# Substitutions in a minibinder to a YbjN domain-containing protein

The target was a YbjN domain-containing protein from an unclassified Pseudomonas, possibly a single domain of it. The site spanned exposed strands, adjoining loops, helical surface and the C-terminal tail. None of the 83-residue binders was made or assayed; all structures and binding effects were computed.

Target sequence: MVELRDSRLSSKYESLLLSLNYKISSVEDDAVYFHDKEGFIYRLVFDEKTPTYIAVVFGISGFVDDIDPMRRFNAVQYVNENIKCVKVYFDDESAQFSCEQFLYDVSNLQDFIEDSIPAMHVALKELVKVLRSDD

Starting binder: KRRIVFLFQDFPDVEEAAEIAKEVAAEAFGEDPDDVSEPDFPDDDDDDDYVIVIVTKNDDGSYTVVILDDDAKVIESKKFKVK

Predicted starting complex, target first:
Amino acid sequence: MVELRDSRLSSKYESLLLSLNYKISSVEDDAVYFHDKEGFIYRLVFDEKTPTYIAVVFGISGFVDDIDPMRRFNAVQYVNENIKCVKVYFDDESAQFSCEQFLYDVSNLQDFIEDSIPAMHVALKELVKVLRSDD
Amino acid sequence: KRRIVFLFQDFPDVEEAAEIAKEVAAEAFGEDPDDVSEPDFPDDDDDDDYVIVIVTKNDDGSYTVVILDDDAKVIESKKFKVK
Repeated sequence: MVELRDSRLSSKYESLLLSLNYKISSVEDDAVYFHDKEGFIYRLVFDEKTPTYIAVVFGISGFVDDIDPMRRFNAVQYVNENIKCVKVYFDDESAQFSCEQFLYDVSNLQDFIEDSIPAMHVALKELVKVLRSDD
Repeated sequence: KRRIVFLFQDFPDVEEAAEIAKEVAAEAFGEDPDDVSEPDFPDDDDDDDYVIVIVTKNDDGSYTVVILDDDAKVIESKKFKVK
């Protein structure tokens, strides 16, 4: 008898997030969308070709459309240089914050998410601060 | 005086976002919606004190509103529905 295997990372991480009491909003081949306790939406990102790769991603929009592109570039540069463990970039009008790592032991997933979320909030606060500074 | 920066998750409609920002300013900060000109930037008195308010639209048409303080910590999280 031949059994079908479900070895997809998406199924694995969906189950792990549920076991950590996160609310799942959707599941894709390379990401699971989830809500934290406060209601924020995050994306846990993974890659079947690099199974140890993992990221927590936090997307925010609503930044003013007419911000000088050079000011946006400089603000992103500042945050990336000065805020530990967080990468930020703009995708059109949306700022994307991510924390990435190579995860070798899934028992560390909870700590990774719990450390990543506050760091990304700090990065957001700093991005807003620099974008509002007209210097 | 504290300034409010409105940001959004899962909002495709800019006009809806602006309307919800006014409702949130009234509800969360006790301001009259008619007195709120714009949940917008600077106050001459103090440039470095503000709160970030993030609004997420839920699948059921309700909104989740989260307020971050100066230290990027969540002060308040509410769910409400606009008619």

## 1. L7->Q/D71->N

Under L7->Q/D71->N, predicted binding was worse, and no reliable pose emerged. Binder L7, on the first strand, had rested against target I60, G62, F63 and L124, whereas loop residue D71 only grazed target V122. A polar amide probably suited that hydrophobic patch poorly, although neither substitution was tried alone.

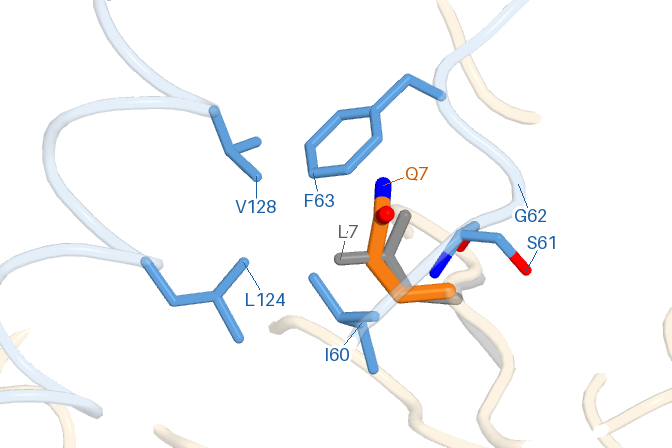
L7->Q near target I60, G62, F63 and L124, with the old side chain gray, the new one orange and target residues blue. Each close-up shows one of several predicted models, with close polar atoms joined by dashes; only those that persist from model to model count as bonds in the text.

## 2. F8->I/P42->L/I52->R

The affinity predicted for F8->I/P42->L/I52->R trailed that of the running best by a wide margin, and the pose was uncertain. Binder F8 had hydrogen-bonded through its backbone to target S61, P42 had brushed target R132, and I52, on the second strand, had contacted target K125 and V128. Arginine beside a lysine and a valine was a plausible liability.

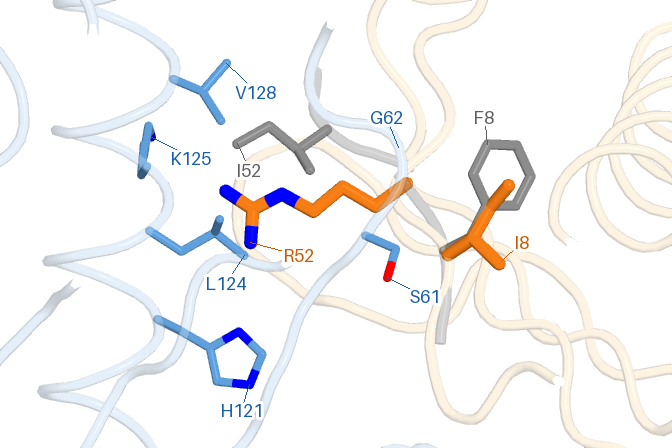
F8->I/I52->R with target S61, G62, K125 and V128.

## 3. P42->G/D43->K

P42->G/D43->K yielded a binder modelled as tighter, which became the running best. In this acidic binder loop, P42 had only skimmed target R132 and D43 had no stable partner. G42 formed a backbone hydrogen bond with target L131, while K43 lay marginally against R132. Glycine's flexibility and amide hydrogen, which proline lacks, may have helped, as may the reduced negative charge.

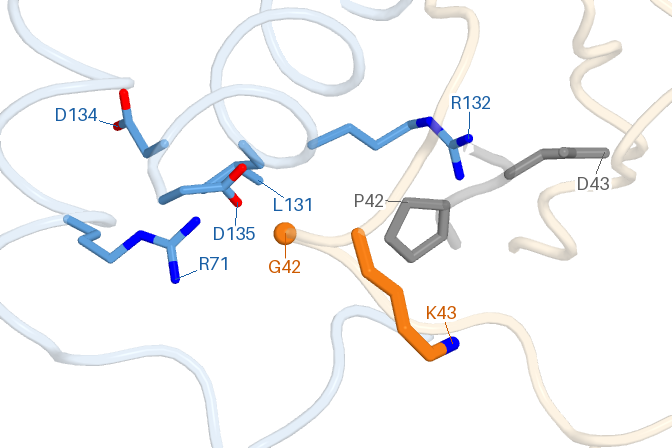
P42->G/D43->K near target L131, R132 and D134, with the old binder overlaid on the new pose.

## 4. D45->K/D46->K

D45->K/D46->K was expected to strengthen the complex and was carried forward. Neither loop aspartate had engaged the target steadily. K45 now lay against target D134, and K46 lightly touched target R132. Better charge matching with the target's acidic terminus may have outweighed the loss of binder L7's contact with target L124 and of a hydrogen bond from binder F8 to target S61.

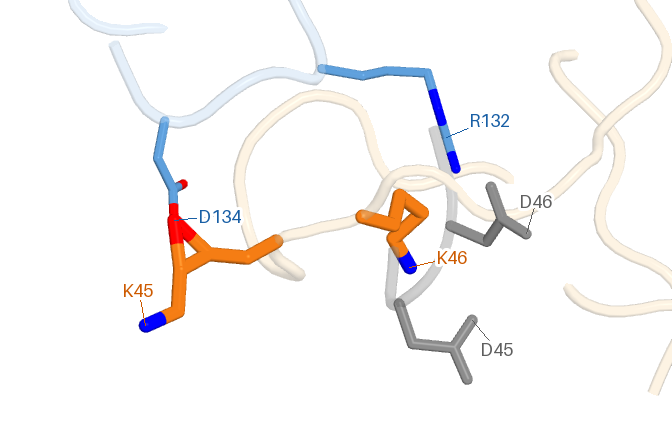
D45->K/D46->K near target R132 and D134, with the old binder overlaid on the new pose.

## 5. V5->A/F41->Y

Under V5->A/F41->Y, computed binding was worse. On the first strand, V5 had contacted target V128 and R132, but alanine scarcely reached V128. Loop residue F41 had by now settled among target F63, V64, I67, V128 and L131; tyrosine gave up F63 and V128 and picked up R132. Thinner hydrophobic packing apparently cost more than new backbone hydrogen bonds from binder G42 and K43 returned.

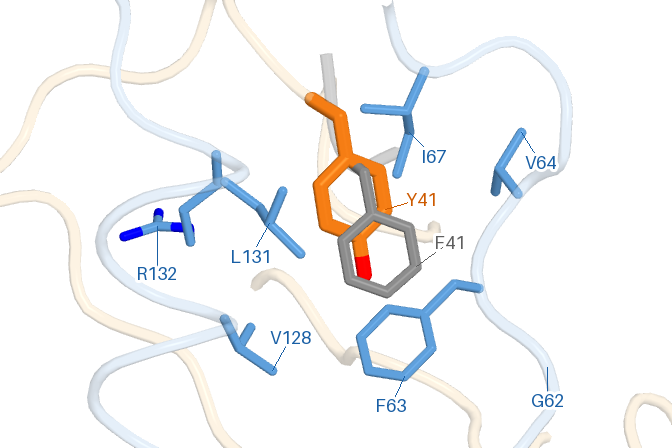
F41->Y among target F63, V64, I67, V128, L131 and R132.

## 6. I54->V/T56->V

The modelled affinity conferred by I54->V/T56->V exceeded that of the running best, and both substitutions were kept. On the second strand, V54 preserved the isoleucine's contacts with target F40 and I60. V56 retained threonine's contact with target I41 and added F40. Exchanging a hydroxyl for a methyl plausibly suited this nonpolar surface, though its contribution was not isolated.

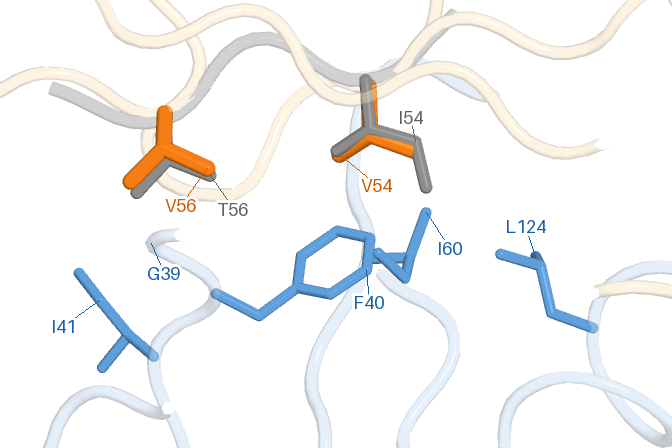
I54->V/T56->V against target F40, I41 and I60.

## 7. K43->A/D69->L

K43->A/D69->L yielded a much looser predicted binder. In the binder's loops, K43 had grazed target D66, whereas A43 grazed target R71 and D134; position 69 remained at the fringe of target K125. Binder F8 lost a hydrogen bond to target S61, and binder K79 approached the like-charged target K23. Both substitutions removed potentially favorable charges, but the contacts did not explain so large a drop.

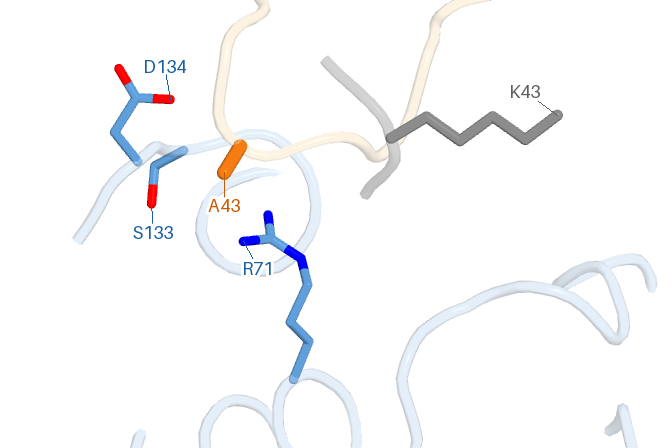
K43->A near target R71, S133 and D134, with the old binder overlaid on the new pose.

## 8. V66->L/A72->R

V66->L/A72->R was predicted to weaken the complex. On the third strand, L66 kept valine's contact with target F40 and extended to E38. Loop residue A72 had nestled against target H121, V122 and K125, but arginine retained only a glancing contact with K125. A long cationic side chain probably fitted badly against this helix.

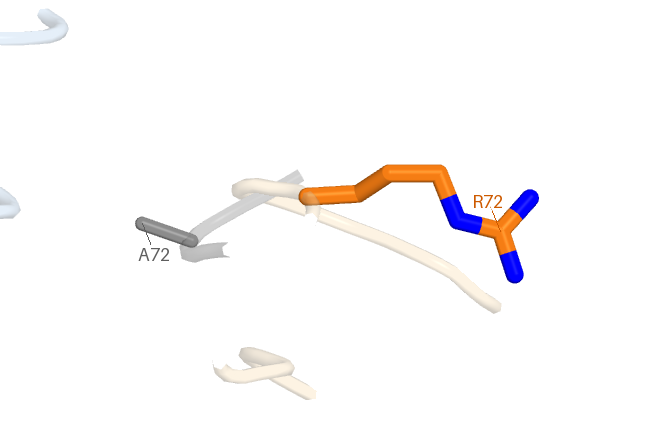
A72->R, with the old binder overlaid on the new pose and no target residue near enough to draw.

## 9. F41->V/D44->L/S77->T

Under F41->V/D44->L/S77->T, predicted binding was essentially unaffected, and the running best stood. V41 abandoned phenylalanine's hydrophobic partners and merely brushed target R132. Loop position 44, previously unengaged, now leaned on R132 and formed backbone hydrogen bonds with target R132 and D134. On the fourth strand, T77 still contacted target E38 but lacked serine's hydrogen bond to its backbone. Gains and losses may have cancelled.

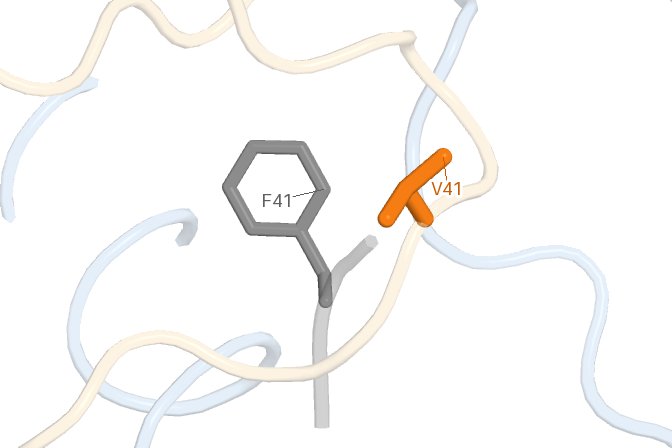
F41->V, with the old binder overlaid on the new pose and no target residue within drawing range.

## 10. F41->L/D44->L/T64->N

The affinity computed for F41->L/D44->L/T64->N exceeded that of the running best, which this design replaced. L41 held target F63, I67 and L131, relinquishing V128 and R132. Unlike the aspartate, L44 rested on target R132 and hydrogen-bonded through its backbone to S133. On the third strand, N64 sat against target G39, which threonine had only skimmed. Comparison with design 9 suggested that leucine at 41 preserved hydrophobic packing while the loop engaged the tail, although positions 64 and 77 also differed.

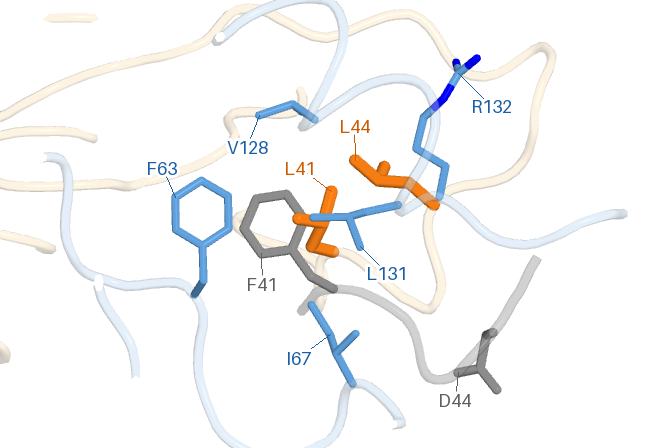
F41->L/D44->L with target F63, I67, L131 and R132.

## 11. D10->N/I52->L

D10->N/I52->L yielded a binder predicted to be looser. Loop residue 10 contacted target I41 in either form. L52 kept target V128 but traded K125 for L124, while binder V5 lost V128 and binder S77 lost a hydrogen bond to target E38. Leucine's different branching may have disturbed neighboring packing.

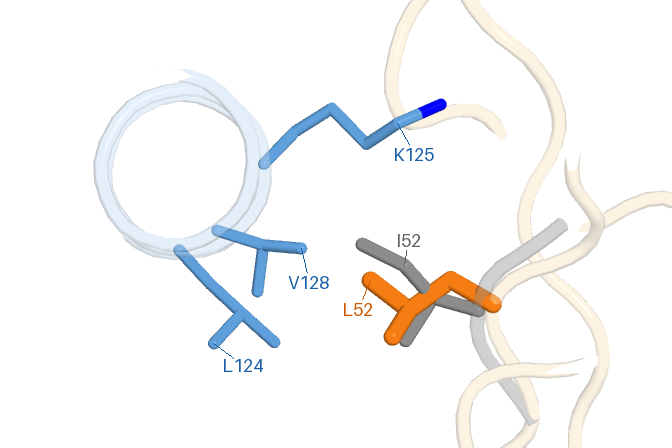
I52->L beside target L124, K125 and V128.

## 12. L41->V/I52->L/K73->N

L41->V/I52->L/K73->N was expected to weaken the complex. V41 lost target F63, I67 and L131 and only grazed V64, again suggesting that valine was too short. L52 added target L124 to isoleucine's partners, and loop position 73 stayed unengaged. Binder L44 also lost its backbone pairing with target S133.

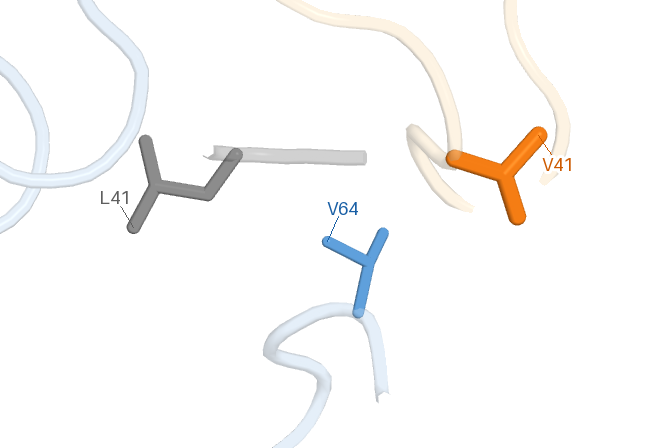
L41->V near target V64, with the old binder overlaid on the new pose.

## 13. E23->I/I52->L

Under E23->I/I52->L, modelled binding was far worse. Position 23, in the binder's helix, made no steady target contact before or after, and L52 again added target L124 to K125 and V128. These contacts did not account for the result. Every design containing L52 fared worse, but each carried other substitutions.

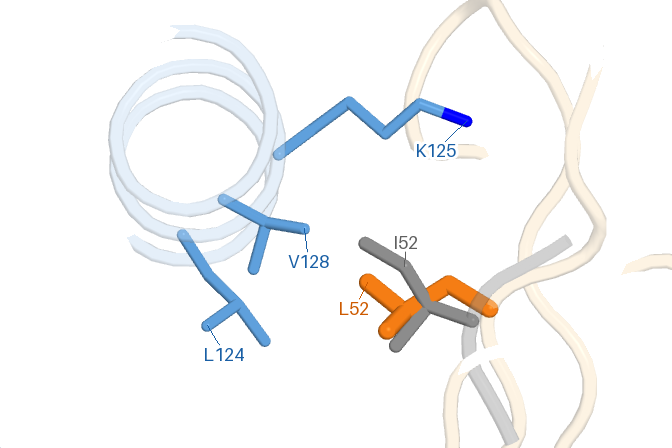
I52->L with target L124, K125 and V128.

## 14. L41->K/D71->H

The predicted affinity of L41->K/D71->H trailed that of the running best. K41 left target F63, I67 and L131 and only brushed R132, while loop position 71 had no stable partner in either form. Binder L44 switched its backbone pairing from target S133 to R132. The cost of burying a charge probably kept lysine off the hydrophobic patch.

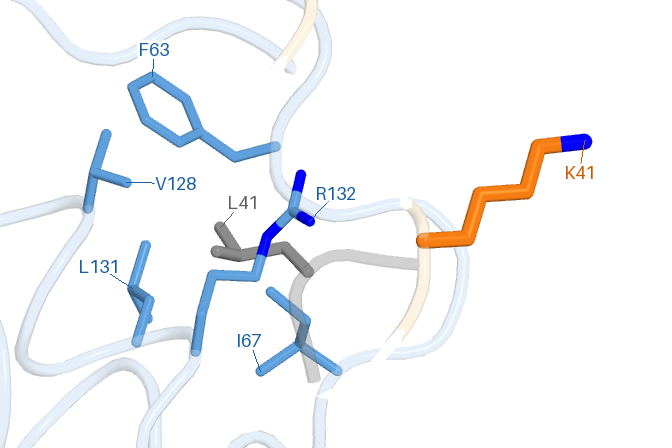
L41->K with target F63, I67, L131 and R132.

## 15. K46->I/N58->A/D70->A

K46->I/N58->A/D70->A yielded a far looser binder by prediction. I46 lay against target R132 but lacked the backbone hydrogen bond made by K46. On the second strand, A58 lost asparagine's faint contact with target H35. Loop residue A70 gained a backbone hydrogen bond to target K125, which aspartate had only grazed. Binder L41 also lost target F63. Removing charges near the target's acidic terminus and K125 may have contributed.

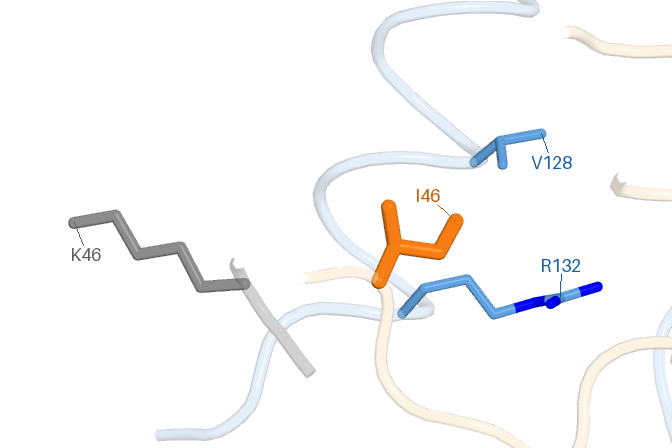
K46->I near target V128 and R132, with the old binder overlaid on the new pose.

## 16. V5->F/F11->K/V74->I

V5->F/F11->K/V74->I was predicted to weaken the complex. F5 added target F63 to valine's contact with V128, and loop residue I74 added target F40 to E38. K11, also in a loop, lost phenylalanine's marginal contact with target S61. The contacts offered no clear explanation; crowding or disturbed packing within the binder was possible.

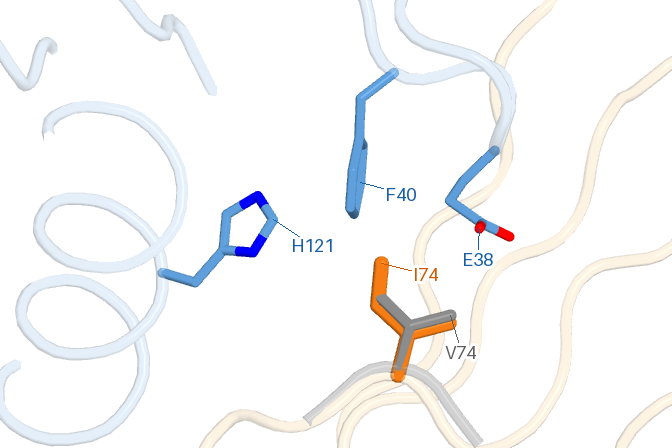
V74->I beside target E38, F40 and H121.

## The final design and the target's preferences

Design 10 was the best overall, with a confidently modelled interface and far better predicted binding than the start. It carried F41->L/P42->G/D43->K/D44->L/D45->K/D46->K/I54->V/T56->V/T64->N.

Final binder: KRRIVFLFQDFPDVEEAAEIAKEVAAEAFGEDPDDVSEPDLGKLKKDDDYVIVVVVKNDDGSYNVVILDDDAKVIESKKFKVK

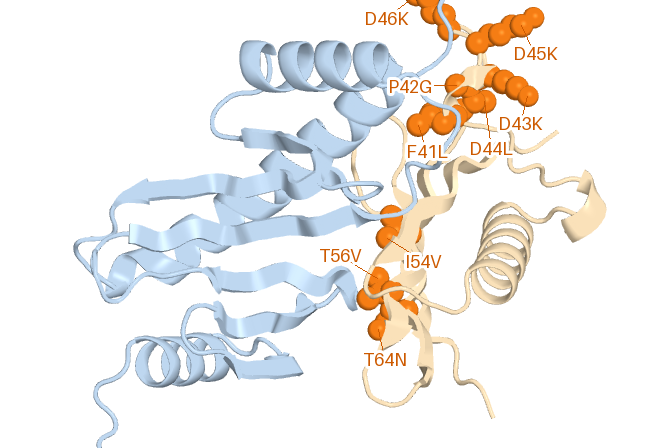
The final complex, with the target pale blue, the binder pale orange and side chains that differ from the start as orange spheres.

The predictions favored a hydrophobic core flanked by backbone hydrogen bonds. Binder L7 covered target I60, G62 and F63, while F8 paired with target S61 and Q9 bonded to the backbone of target I41 and G59. Binder V54, V56, V66 and L68 covered target F40. Against the target helix, the models favored branched V5 and I52 at V128 and a small A72 at H121 and V122. Binder S77 supplied hydrogen bonding to target E38.

Binder position 41 did best as a medium or large nonpolar residue, leucine or phenylalanine, reaching target F63, I67 and L131. In the adjoining loop, the predictions favored glycine at 42, leucine at 44 and lysines at 43, 45 and 46 over an aspartate run facing the target's tail. They argued against polar or charged residues at 7, 41 and 52, valine at 41, leucine at 52, arginine at 72, and stripping charges from the loops. Because substitutions always came in groups, each single-position preference remained an inference.